# A nanobody against a PBCV-specific basic adaptor domain-containing protein

We begin with a nanobody modelled against a PBCV-specific basic adaptor domain-containing protein from the Phycodnaviridae.

The target, possibly one domain of the full protein, has this sequence: MTTLYSMVVHLYKLKSGPKKFKAEFIDDKTKKKVKTVQFGARGYEDYTIHKDPERYRRYKDRHREKENWTRAGRHTAGFWSRWLLWSDPSFSKALKITEDKLGDKIVYKH

Here is the starting nanobody: QVQLQESGGGLVQPGGSLRLSCAASGTTISDNIMGWYRQAPGKERELVASIFAAGSTEYAESVEGRFTISRDNVKNTLYLQMNSLKPEDTAMYYCRDFDTGSWGQGTQVTVSS

Computed backbone of the complex, before any changes:
Amino acid sequence: MTTLYSMVVHLYKLKSGPKKFKAEFIDDKTKKKVKTVQFGARGYEDYTIHKDPERYRRYKDRHREKENWTRAGRHTAGFWSRWLLWSDPSFSKALKITEDKLGDKIVYKH
Amino acid sequence: QVQLQESGGGLVQPGGSLRLSCAASGTTISDNIMGWYRQAPGKERELVASIFAAGSTEYAESVEGRFTISRDNVKNTLYLQMNSLKPEDTAMYYCRDFDTGSWGQGTQVTVSS
């Protein structure tokens, strides 16, 4: 028997507070929230605002040794920032690649 | 060891076309941010095209509408299709992998009547 569950992640853009986004991990069977990750410090520009790959390189140099960007790191702010905010200037394409790296479905809640 | 090997440069008349290739080894480029730079004699290298992790592209104003960056993930190869070439496009063209920081050795493009 597998103990792995299909999760659905509800992604929110936050209107206020120190973080721009919140990801809530929902167990698809029980519908209970099992984890919350907040990420994207407010007041800092990220890659979705800038189309400059040299800024991406500086970001990667600062973060790659300290963070886990694989599925195992999915409950950390670093994972979400890397893939949603620092992968592609198109939000919809960044969301798609984040979903691919995550391995769980993402539902963007406005 | 990451290596980027450019090819496809050459001499071409104004209005002509070339396709540059950048074959990558020691890294998989499918999710990397990649770009093409060029450097004309006496000038600094300039970024002319970039492709982001999920396929978005950006171009320098001077080449937009004429150049197309793309990649083939099966061949692990980056491309630059250059159409409607002008003498001003004459330069050494370099491939860059922004994830690894690597540069290719360059391929010369010369546009001359």

Numbering runs sequentially along each chain, without an antibody scheme. Every structure and outcome here reflects how a prediction model sees the interface, and none comes from an experiment.

Let's see how the nanobody sits. Its CDR2 hydrogen-bonds to a target loop at S87 and D88, while its CDR3 meets a helical stretch carrying target P53, E54, Y56 and K60. In CDR1, binder I33 rests against target Y47 and Y56, and binder D31 pairs with target K101. The framework joins in, with binder Y37 hydrogen-bonding to target E54 and binder L47 lying against target P53.

## Around the CDR loops

We start in CDR3 with T to S at position 100, where the threonine only grazes target R57. The mutant ranks about the same, so we keep threonine. Serine finds no lasting contact, and binder I33 and F52 lose touch with target Y47, apparently at little cost.

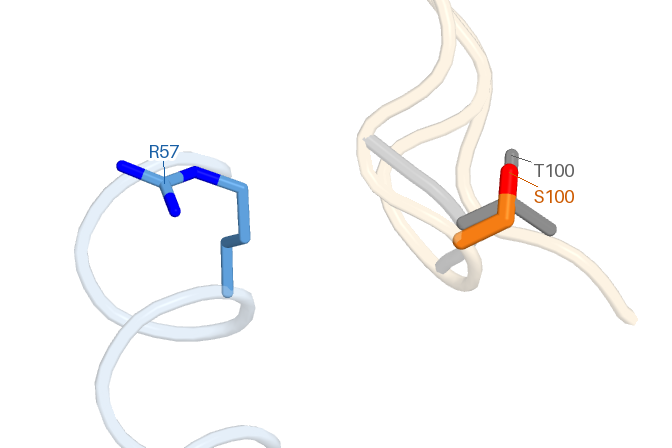
T to S at position 100, with the old side chain in gray, the new one in orange and target R57 in blue. Throughout, dashed lines are the polar contacts of just the one model drawn; some don't hold up in repeat predictions, and the text doesn't count them.

In CDR1 we try I to G at position 33, whose isoleucine lies against target Y47 and Y56. This ranks far worse, and the model can no longer place the nanobody with confidence. There are no reliable contacts to read, but losing a hydrophobic side chain and loosening the backbone could both contribute.

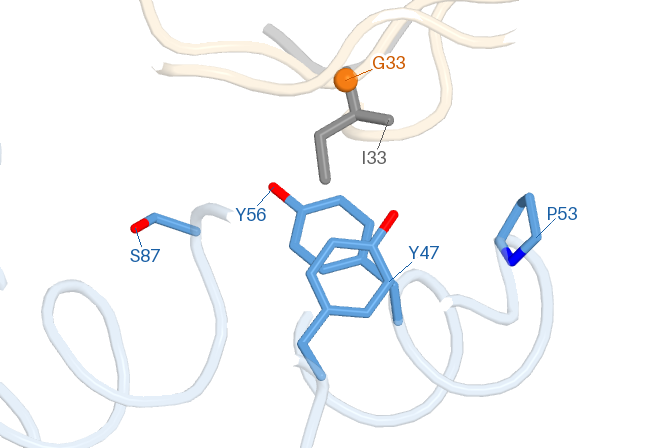
I to G at position 33, with target Y47, P53, Y56 and S87.

Over in CDR2, take G to A at position 55, where the glycine backbone hydrogen-bonds to target D88. The prediction is essentially unchanged, and glycine stays. Alanine merely brushes target D88 and K93, while binder F98 gains contact with target Y56, which may offset the missing bond.

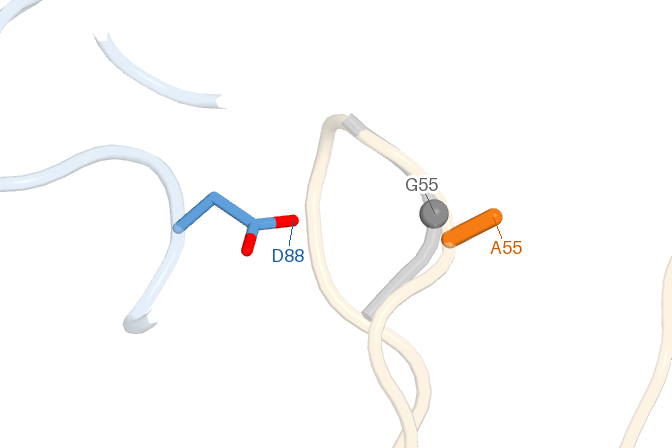
G to A at position 55, beside target D88.

Now consider D to Q at position 99. This CDR3 aspartate touches and hydrogen-bonds to target Y56, and forms a salt bridge with target K60. The edit is predicted to impair binding severely. Glutamine manages only a hydrogen bond to that lysine; binder Y37 also loses its bond to target E54, and binder F52 comes off target K51. A short, charged side chain seems to suit this spot.

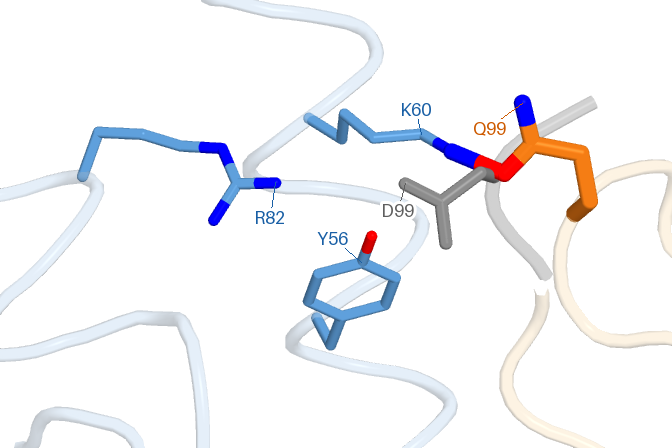
D to Q at position 99, with target Y56, K60 and R82.

## CDR2 and the target loop

What about S to N at position 56? The serine hydrogen-bonds to target D88 through both backbone and side chain, and sits against target P89. The mutant comes out far behind in the prediction, with no trustworthy placement on the target. Perhaps the larger amide cannot reproduce the close fit of a hydroxyl against the carboxylate.

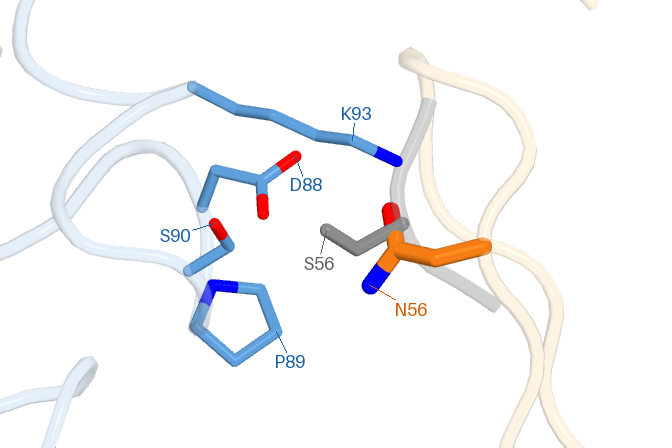
S to N at position 56, with target D88, P89, S90 and K93.

Still working from the starting design, we make A to M at position 53. The alanine touches target S87, and their backbones share a hydrogen bond. This ranks better and becomes the best design so far. Methionine preserves those contacts and reaches target W83 and I97, although binder I33 and F52 let go of target Y47. Its long, flexible side chain probably covers hydrophobic surface that alanine leaves open.

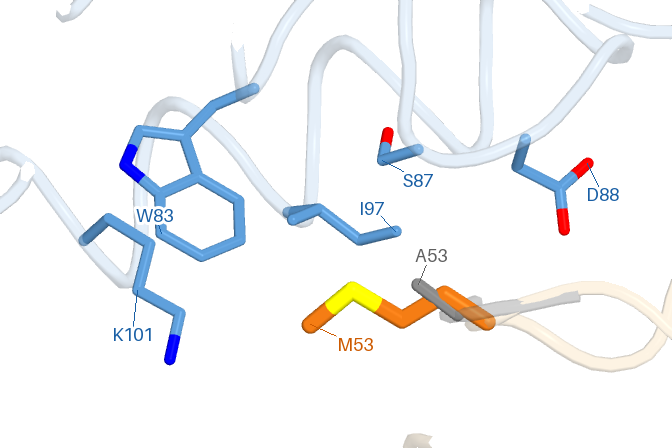
A to M at position 53, with target W83, S87, I97 and their neighbors.

## The helical surfaces and the loop beside them

With binder M53 in place, we try F to L at position 98, where the CDR3 ring rests on target P53 and E54. The edit is computed to be strongly unfavorable. Leucine touches the same residues, plus target Y56 and R57, so the contacts don't explain the drop. The ring's flat shape may matter.

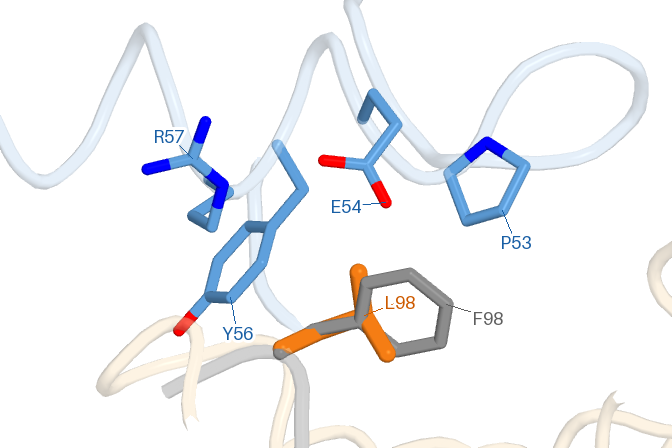
F to L at position 98, with target P53, E54, Y56 and R57.

Next is A to F at position 54 in CDR2. Alanine nestles among target D88, K93 and I97, with its backbone bonded to the aspartate. The mutant ranks far worse. Phenylalanine lies against target K93, K96 and I97, and its backbone now bonds to target K93. Binder M53 loses its backbone bond to target S87, as binder G55 and S56 lose theirs to target D88. The bulk likely pries the loops apart.

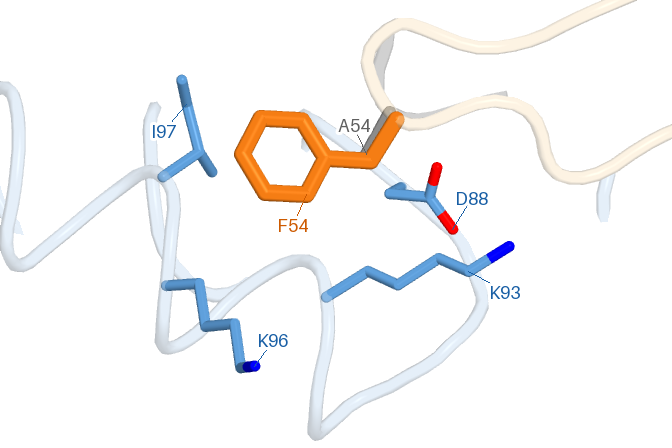
A to F at position 54, with target D88, K93, K96 and I97.

At the base of CDR2 comes S to H at position 50, where serine makes only glancing contact with target P53. This is predicted to impair binding greatly. Histidine presses on that proline and bonds to the backbone of target K51, and binder D99 gains a salt bridge with target R64. Yet binder M53, G55 and S56 again lose their backbone bonds to the target loop, suggesting that the new contacts come at the price of unseating CDR2.

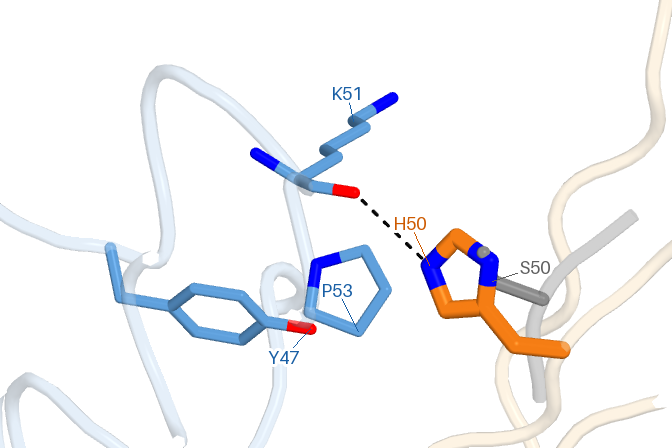
S to H at position 50, with target Y47, K51 and P53.

We return to CDR3 for D to I at position 99, replacing the aspartate that engages target Y56 and K60. It comes out far behind in the prediction. Isoleucine still touches the tyrosine and its backbone bonds to the lysine, but the salt bridge and the hydrogen bond to the tyrosine are gone. Binder F52 and T100 gain contacts, while binder M53 and G55 lose some. Since neither glutamine nor isoleucine can stand in, the carboxylate is probably what counts.

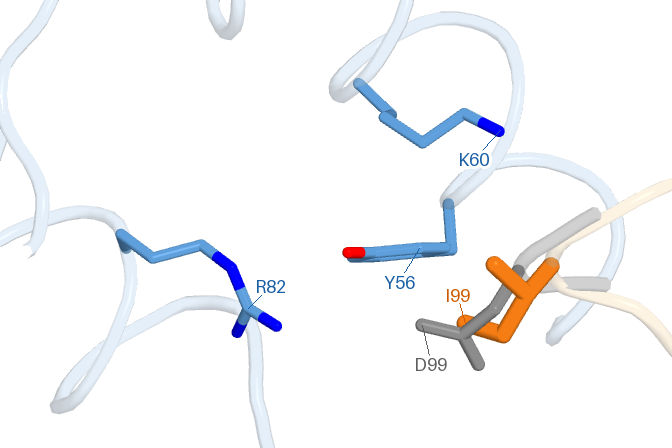
D to I at position 99, with target Y56, K60 and R82.

## Along CDR2 and across to CDR1

Now take A to G at position 54. Recall that alanine touches target D88, K93 and I97, bonding to the aspartate through its backbone. The edit is computed to be favorable, and we carry it forward with binder M53. Glycine retains only the backbone bond. Together with the phenylalanine mutant, this suggests that room or backbone freedom is worth more here than side-chain packing.

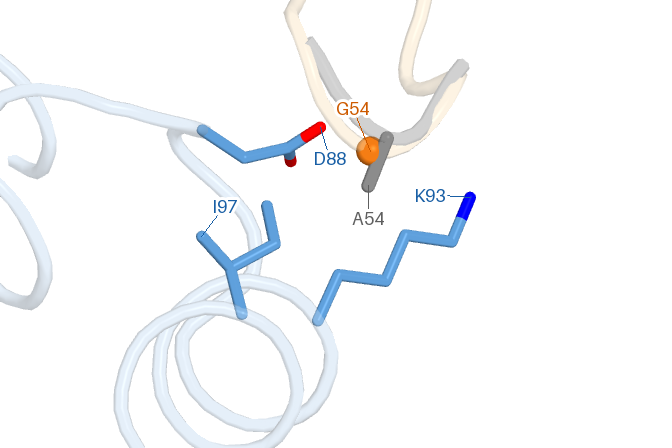
A to G at position 54, with target D88, K93 and I97.

Further along lies E to Q at position 58, where glutamate rests against target K51 and forms a salt bridge with it. The mutant comes out about level with the best design so far, so glutamate remains. Glutamine still touches the lysine and hydrogen-bonds to its backbone, which may make up for the lost charge pair.

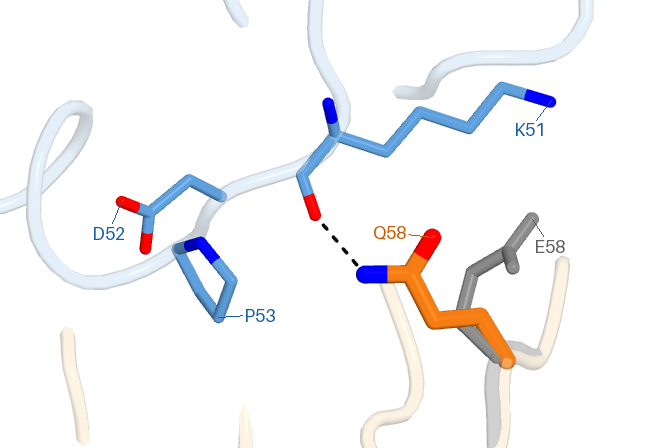
E to Q at position 58, with target K51, D52 and P53.

Back in CDR1, we make I to V at position 33. In the current design, the isoleucine touches both target Y47 and Y56. This edit is predicted to improve binding, and it joins binder M53 and G54. Valine contacts only target Y56, so no added contact accounts for the gain. It may fit more easily while still providing the hydrophobic support that glycine lacks.

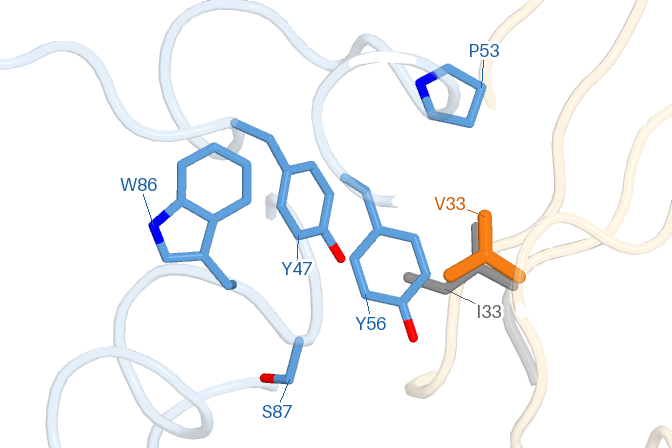
I to V at position 33, with target Y47, P53, Y56 and their neighbors.

On that design we try S to G at position 50, removing a side chain that just skims target P53. The mutant ranks worse. Glycine has no stable partner on the target; binder V33 picks up target P53, and binder F52 loses a contact it had regained with target Y47. With histidine also unfavorable, serine may be about the size needed to support CDR2 without crowding it.

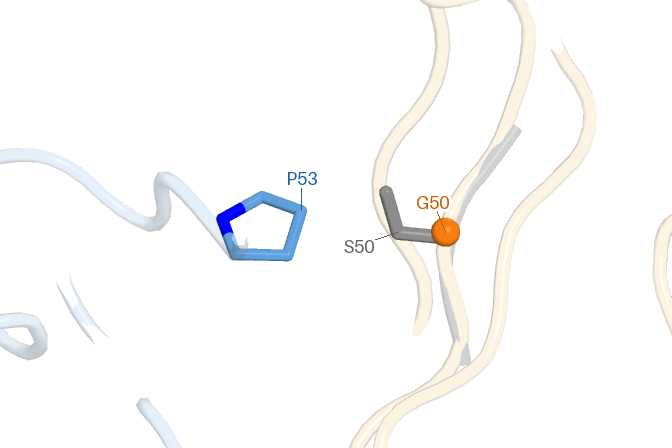
S to G at position 50, beside target P53.

Then comes M to S at position 53, where methionine lies against target W83, S87 and I97 and shares a backbone bond with target S87. This comes out behind in the prediction. The new serine hydrogen-bonds to the backbone of target S87, but the packing disappears. That supports the idea that methionine earns its place through hydrophobic reach.

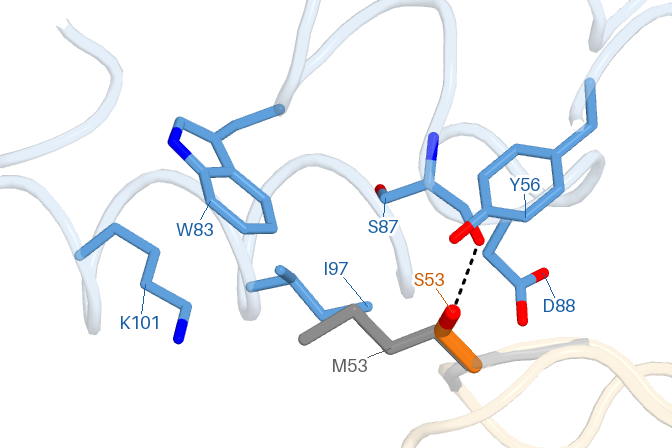
M to S at position 53, with target W83, S87, I97 and their neighbors.

## Near the target's charged side chains

Consider S to R at position 56, replacing the serine that bonds to target D88 and touches target P89. The edit is computed to be highly unfavorable. Arginine keeps the backbone bond and the proline contact, but loses the side-chain bond and brings positive charge near target K51. Binder E58 loses its salt bridge to that lysine, and binder M53 its backbone bond to target S87. Repulsion may contribute, though neutral asparagine also does poorly, which points to a need for the small hydroxyl.

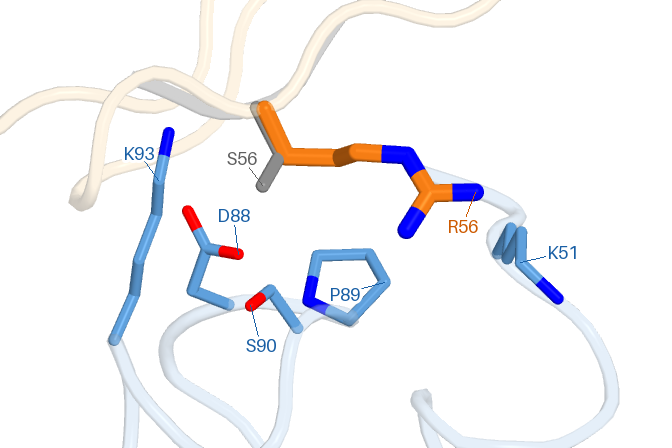
S to R at position 56, with target K51, D88, P89 and their neighbors.

In CDR3 we reverse a charge with R to E at position 96. The arginine forms a salt bridge with target E54 while sitting near the positive target R57. The mutant ranks far worse. Glutamate swaps those relationships, pairing with target R57 and facing like charge at target E54, and binder F52 loses contact with target Y47. The pairing with target E54 seems the more valuable, perhaps because binder Y37 and F98 also meet that residue.

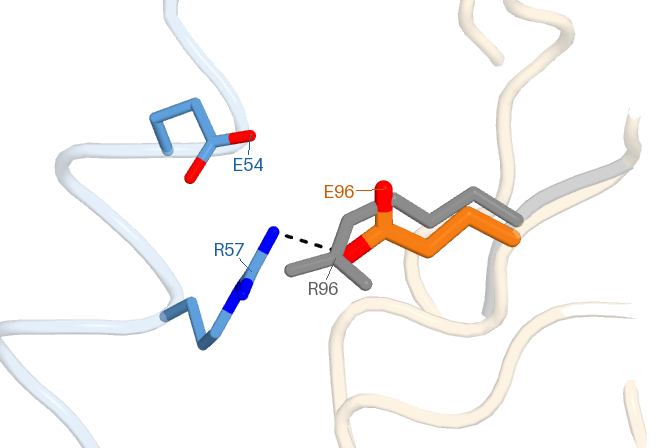
R to E at position 96, with target E54 and R57.

## The interface as a whole

The best design overall carries I to V at position 33, A to M at position 53 and A to G at position 54. It ranks far better than the start, and its interface is predicted with confidence.

Its sequence is: QVQLQESGGGLVQPGGSLRLSCAASGTTISDNVMGWYRQAPGKERELVASIFMGGSTEYAESVEGRFTISRDNVKNTLYLQMNSLKPEDTAMYYCRDFDTGSWGQGTQVTVSS

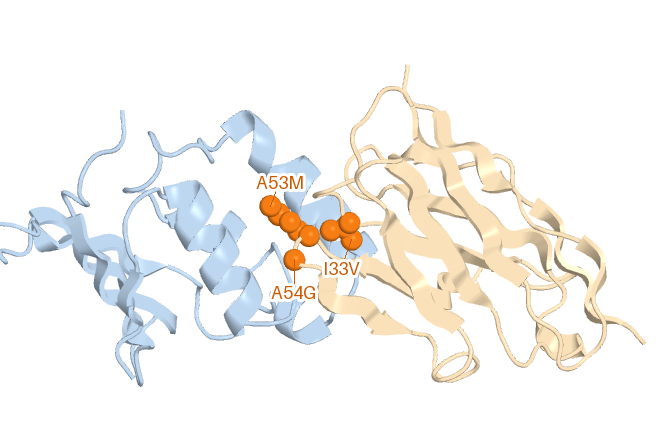
The final complex, with the target in pale blue, the binder in pale orange and the side chains that differ from the start as orange spheres.

So what does this target want? The predictions favor a CDR2 that hugs the target loop, with binder G54, G55 and S56 offering backbone hydrogen bonds to target D88 and the serine adding its hydroxyl. They favor a long hydrophobic side chain at binder position 53, reaching target W83 and I97, and a compact one at position 33, against target Y56. Binder F52 and the framework residues Y37 and L47 also sit in the modelled interface, though no mutant tests them.

In CDR3, the predictions prefer arginine at 96 for target E54, an aromatic ring at 98 against the helix, and aspartate at 99 for target Y56 and K60. Binder positions 55, 58 and 100 tolerate the conservative edits tried. The predictions argue against bulk at binder positions 50, 54 and 56, glycine at 33 or 50, and removing or reversing the CDR3 charges. They also caution us against any new contact that costs CDR2 its backbone bonds to the target loop.